Side-chain swaps in a minibinder against aspartate 1-decarboxylase

The target is aspartate 1-decarboxylase from unclassified Gammaproteobacteria, possibly a single domain of the protein. Its site consists mainly of strands and loops, with aromatic side chains bordered by acidic ones.

Target sequence: MFITVLKSKLHRVKVTSTNPDYDGSCGIDLNWMEELGIKEFEQVHIYNITNGNRFITYAFSEEKGKKEISLNGAAAHKAKAGDLVIICSYMICDKDDKFVQPKIIKINN

Starting binder, 90 residues: SNEELRAEALAMARAFDAAGESAESMIRMLRQHIDKLTRFINSPDNSEATKKIFYRLRGFHIIMLEYFLGLLGEELTEEEREQLAEQAHH

Folding the sequences together gives this model.
Amino acid sequence: MFITVLKSKLHRVKVTSTNPDYDGSCGIDLNWMEELGIKEFEQVHIYNITNGNRFITYAFSEEKGKKEISLNGAAAHKAKAGDLVIICSYMICDKDDKFVQPKIIKINN
Amino acid sequence: SNEELRAEALAMARAFDAAGESAESMIRMLRQHIDKLTRFINSPDNSEATKKIFYRLRGFHIIMLEYFLGLLGEELTEEEREQLAEQAHH
């Protein structure tokens, strides 16, 4: 039996830019990508705390240390710069597999 | 290794293809990302260790780009071939 569990979470991070004319992705500071184990093109679920929107897109690395969060393409219509979001990735595991603790970063915003 | 990078990038490209993403949409997205990664590589703000990561990521994107161009009977540009060759040295 396979279940879906939380793998990684970046909590309450600020969206720094939106680009509706750029093709769809979520750019995430490389420091956070590395710390959370989120890979290029990994599926991420984004929950907008500010407006309640929820959507799914792909992760893309942003410059290290700039704390950028960018939303591109269709995702750009779901948020604006300044919104607070939760970015999650999930993994599929056998329910009998060893439990792996999710990697979580909580931003003080 | 370069062989592992190529295998991973092709597996990712095939997954997006199987999910029904159009080759044209993928090519546009990958070229936009390659341009951005090139800017990060050329930024004086990034350490050499950080630039090595961006070289690897750009190589990943270029291999995926080659896959989708191939579906349309197209090839990498000379610049894109040179950028991929640069990754092999980092």

All structures and effects on binding are computed rather than measured. In the starting design, binder helix 1 meets target F41 and Y58, and helix 2 runs from target Y22 and D23 across F60 to E62 and E63. The following loop reaches target E63 and K66, while helix 3 lies against target K64, L30, E40 and F41. Each mutant is made from, and compared with, the best design so far, called the baseline.

The first swap is Q32F in helix 2, where the glutamine rests against target Y22 and D23 and makes backbone-mediated hydrogen bonds with both. The predicted consequence is strengthened binding, and the mutant becomes the baseline. F32 gives up those bonds and lies against target Y22 and N72, while nearby binder contacts with target F60 rearrange. A ring beside the tyrosine probably buries enough surface to outweigh the lost polar interactions.

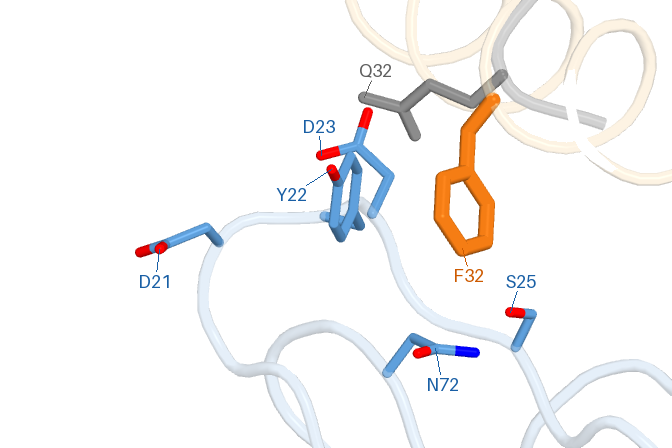
Q32F is shown with the old side chain in gray, the new one in orange, and target residues including Y22, D23 and N72 in blue. Throughout, dashed lines are the polar contacts of just the one model drawn; the description keeps to bonds found in a majority of the models.

F54Y alters a helix 3 ring that touches target L30. Versus the baseline, this mutant is predicted to be an equally good binder, and it is not kept. Y54 retains the contact and adds a hydrogen bond to the backbone of target K64. That bond may only repay the cost of taking the hydroxyl out of water.

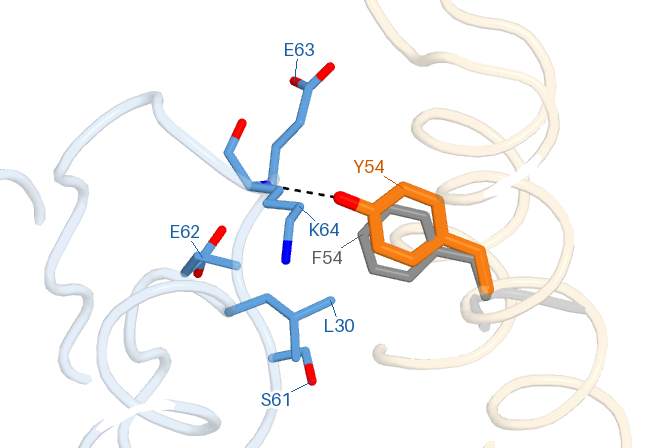
F54Y is shown with target L30 and S61 through K64.

In helix 1, F16R replaces a ring seated against target F41 and Y58. Carrying this swap, the binder is expected to bind far worse than the baseline. No reliable bound arrangement emerges, so the arginine's contacts are unknown. A charged group is probably a poor substitute for nonpolar packing on these two rings.

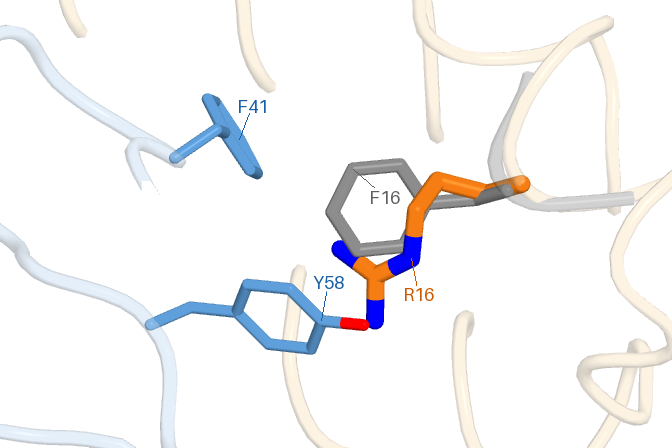
F16R, overlaid on the earlier design's pose, is shown with target F41 and Y58.

F40L changes a helix 2 residue that lies across target E62 and E63. The computed consequence is greatly weakened binding. L40 reaches only E63, and binder D45 now sits near that same glutamate. The broad ring probably covers the carbon portions of both glutamates better than leucine does, and repulsion between the acids may add to the loss.

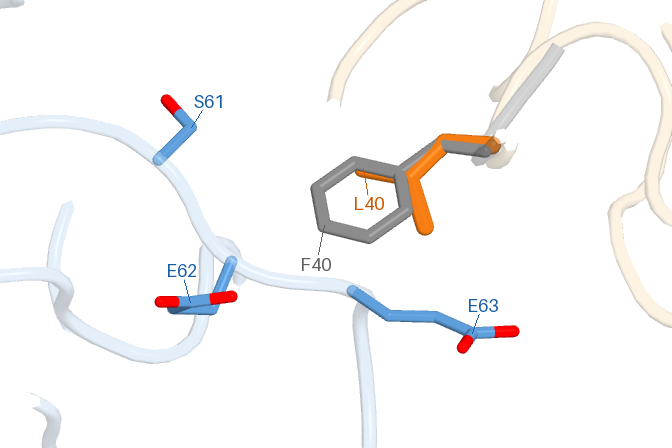
F40L is shown beside target S61, E62 and E63.

The double mutant E21I/F40N changes a loop glutamate that grazes target Y58, together with the ring over target E62 and E63. Versus the baseline, it is predicted to be a much weaker binder. The complex cannot be placed with confidence. Loss of the ring is a plausible cause given F40L, but the effects of the two swaps cannot be separated.

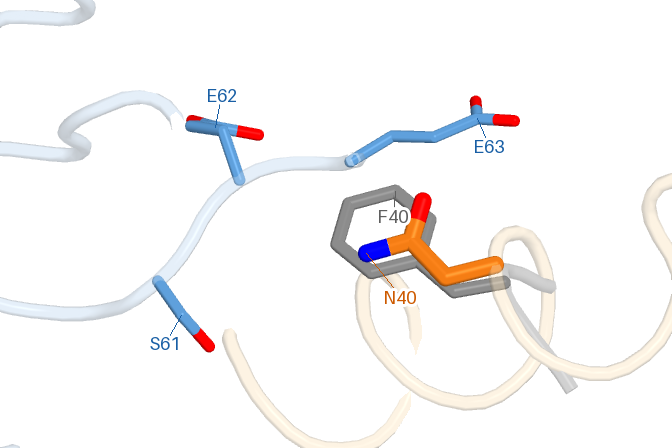
The F40N swap is shown with target S61, E62 and E63.

M29S shortens a helix 2 side chain that contacts target F41 and F60 in the baseline. With serine here, the binder is modelled as binding far worse. S29 touches only target D23, suggesting that a small polar group leaves the space beside the two phenylalanines unfilled.

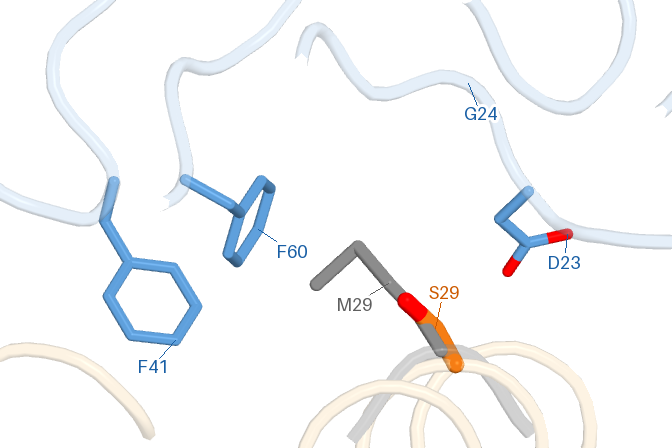
M29S is shown among target D23, G24, F41 and F60.

In the loop after helix 2, S43N replaces a serine that hydrogen bonds to target E63. The predicted result is stronger binding, and the swap joins Q32F in the baseline. N43 bonds to the same glutamate, binder F54 gains contact with it, and binder D45 loses its salt bridge to target K66. The longer amide may let the loop and helix 3 settle more favorably around target E63.

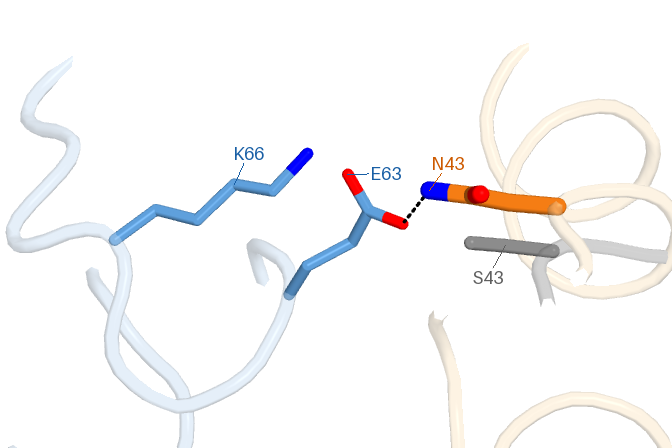
S43N is shown with target E63 and K66.

L57N puts an amide in place of a helix 3 leucine resting on target E40. Against the baseline, the mutant is expected to be a comparable binder, and it is not carried forward. N57 maintains the packing and hydrogen bonds to target E40 and S61. The new bonds plausibly offset the loss of leucine's nonpolar surface and helix preference.

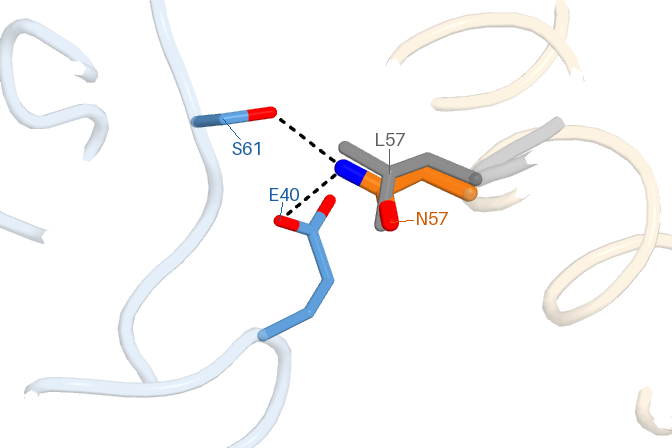
L57N is shown next to target E40 and S61.

N46R exchanges another loop residue that hydrogen bonds to target E63. Carrying it, the binder is predicted to bind far worse than the baseline. Its position on the target is too uncertain to assign contacts. Although arginine complements the glutamate's charge, this loop may depend on the short reach or backbone preferences of asparagine.

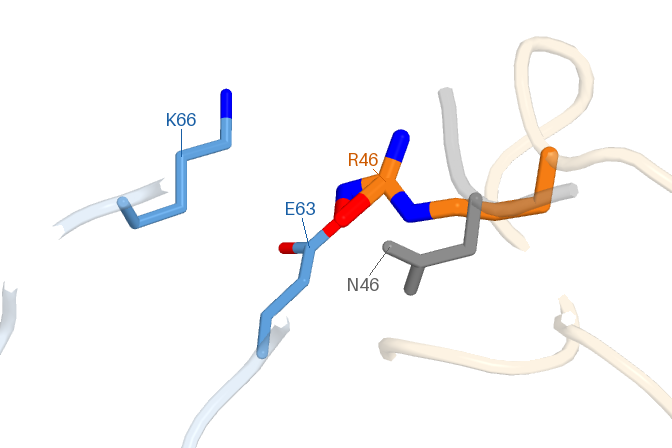
N46R is shown with target E63 and K66.

M12L alters a helix 1 methionine that leans on target F41. The computed consequence is preserved binding, and the baseline keeps methionine. L12 meets the same ring, so either nonpolar side chain appears adequate here.

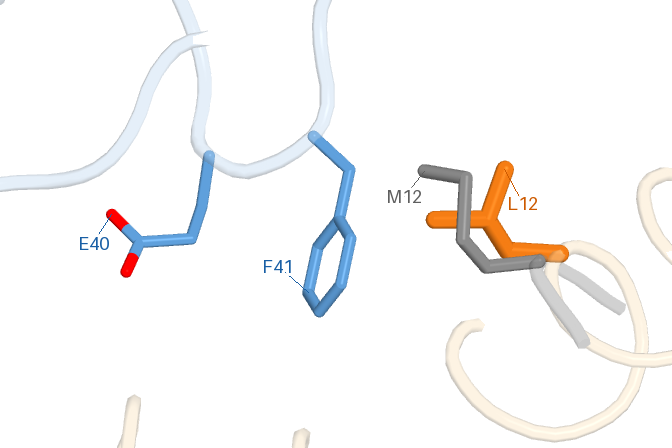
M12L is shown beside target E40 and F41.

In helix 3, I53M replaces an isoleucine in contact with target L30. Versus the baseline, this mutant is predicted to be the weaker binder. M53 still touches that leucine, so the contacts do not explain the decline. Holding a more flexible side chain in place may carry a cost.

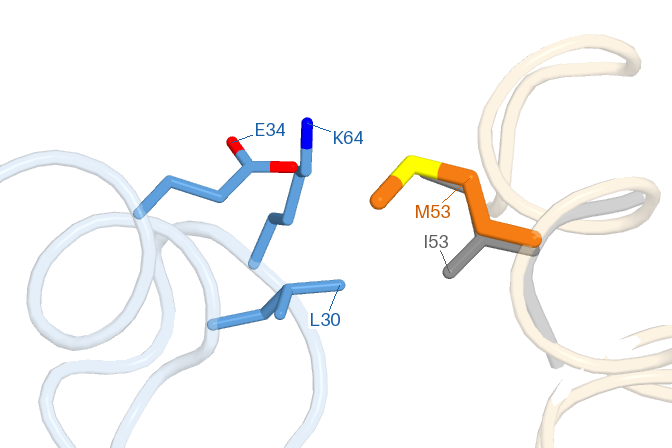
I53M is shown with target L30, E34 and K64.

F40L is next made in the baseline containing S43N, again replacing the ring over target E62 and E63. With this swap, the binder is expected to bind far worse. L40 retains only the E63 contact, while binder N46 loses its hydrogen bond to that glutamate and binder F54 no longer touches it. The ring thus seems to support neighboring interactions as well as its own.

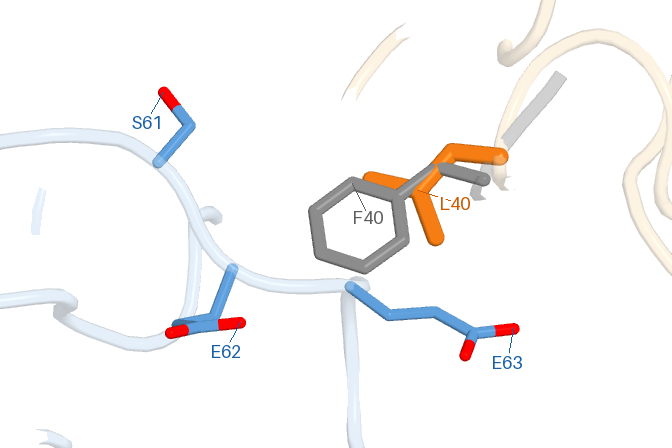
F40L is shown against target S61, E62 and E63.

M29F introduces a ring where methionine contacts target F41 and F60. The modelled effect is weakened binding. F29 touches target D23, S25 and F60 but misses F41. Serine also loses F41, which suggests that methionine's flexible reach toward this residue matters more than bulk alone.

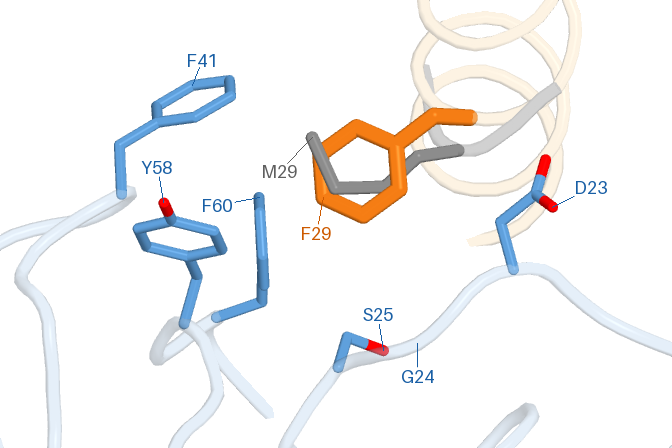
M29F is shown among target D23, S25, F41, Y58 and F60.

F32L changes the phenylalanine lying against target Y22 and N72. Relative to the baseline, the mutant is predicted to bind equally well, and F32 stays. L32 keeps only the Y22 contact. Nonpolar packing on the tyrosine therefore seems to be the useful feature, with neither an aromatic ring nor contact with target N72 essential.

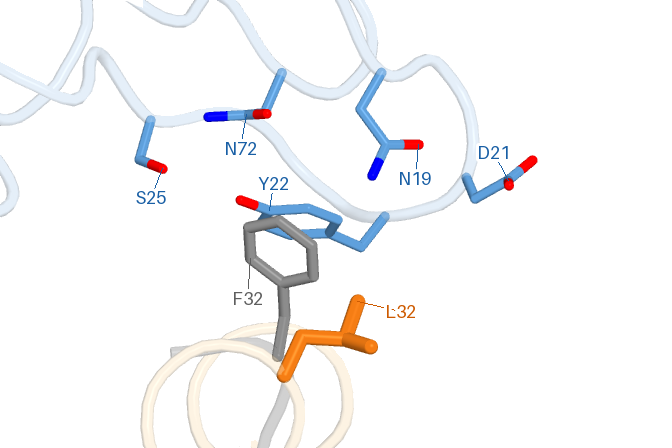
F32L is shown with target N19, Y22, S25 and N72.

E21H/F54Y alters the loop glutamate at the edge of target Y58 and the ring now touching target L30 and E63. Carrying both swaps, the binder is computed to bind like the baseline, which is unchanged. H21 makes no persistent target contact. Y54 keeps target L30 and again bonds to the K64 backbone, but loses E63. The result agrees with the earlier neutral effect of F54Y alone.

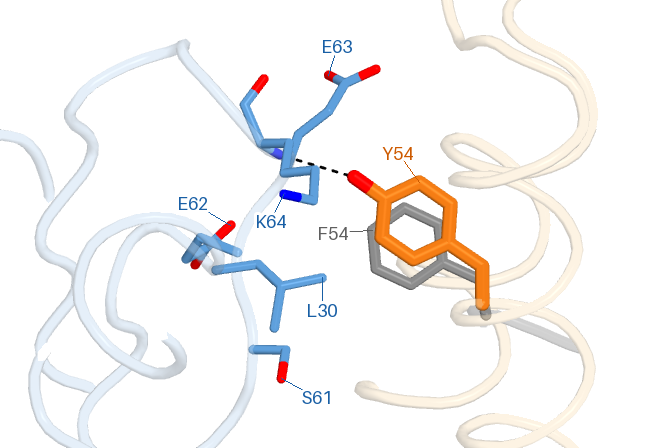
The F54Y swap is shown with target L30, E63 and K64.

E21H/D35A pairs the same swap near target Y58 with replacement of a helix 2 aspartate that has no stable target contact. The predicted consequence is strengthened binding, and both swaps enter the baseline. H21 now rests on target Y58, whereas A35 makes no lasting contact. Ring packing, alanine's helix preference and removal of two negative charges facing an acidic site could all contribute. Neither swap is tested alone, so the gain belongs to the pair.

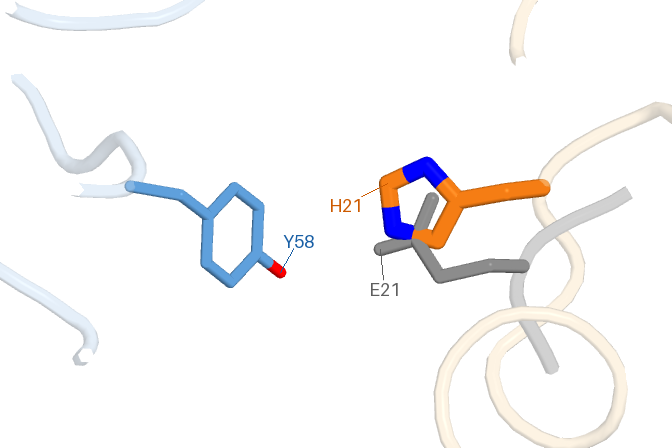
The E21H swap is shown beside target Y58.

L57G removes the helix 3 side chain that rests on target E40. Versus the baseline, the mutant is predicted to be a far weaker binder. G57 has no sustained target contact, and binder K36, L37 and F40 lose contact with target F60, although binder M29 gains it. Since asparagine is tolerated here, the likely problem is the missing side chain or a helix loosened by glycine.

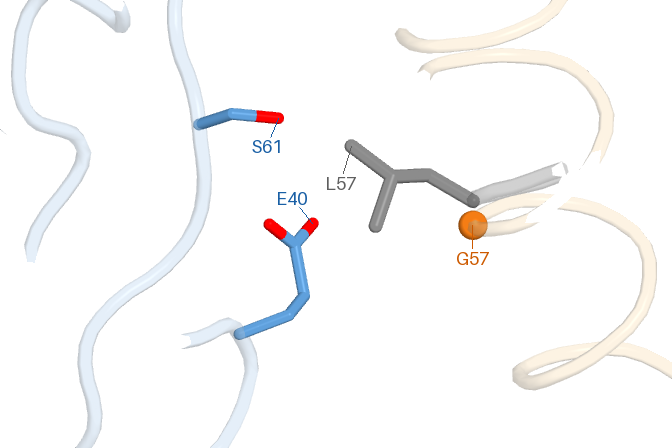
L57G is shown with target E40 and S61.

The best design overall carries E21H/Q32F/D35A/S43N. It has a confidently modelled interface and is predicted to bind far better than the starting design.

Final binder sequence: SNEELRAEALAMARAFDAAGHSAESMIRMLRFHIAKLTRFINNPDNSEATKKIFYRLRGFHIIMLEYFLGLLGEELTEEEREQLAEQAHH

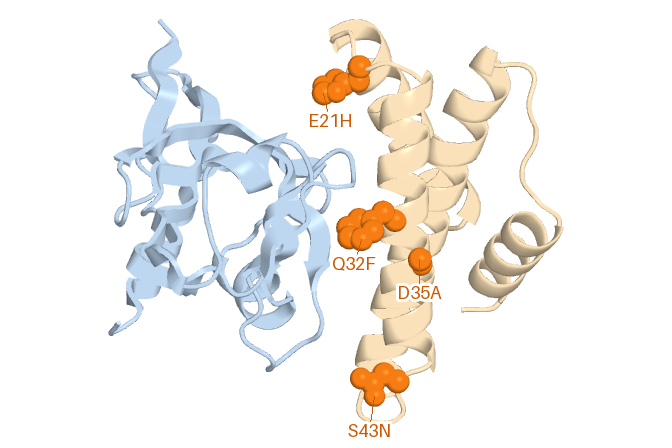
The final complex is shown with the target in pale blue, the binder in pale orange, and side chains that differ from the start as orange spheres.

The predictions favor a binder that covers the target's aromatic residues with well-fitted nonpolar side chains. Binder F16 against target F41 and Y58, and binder M29 reaching target F41, appear central. Binder position 12 accepts methionine or leucine, and position 32 favors phenylalanine or leucine against target Y22. Binder L30, F60, H61 and M64 also surround target F41, and binder H33, K36 and L37 cover target F60, though these positions are untested.

Along the acidic border, the predictions favor binder F40 across target E62 and E63, with asparagines at binder positions 43 and 46 bonding to the latter. Binder position 57 takes leucine or asparagine against target E40, and position 53 prefers isoleucine to methionine against target L30. Histidine at binder position 21 and alanine at 35 are favored together over the original acids. The changes to avoid in the binder are arginine at 16 or 46, serine or phenylalanine at 29, loss of the ring at 40, and glycine at 57. Extra hydrogen bonds from positions 54 and 57 bring no predicted gain by themselves.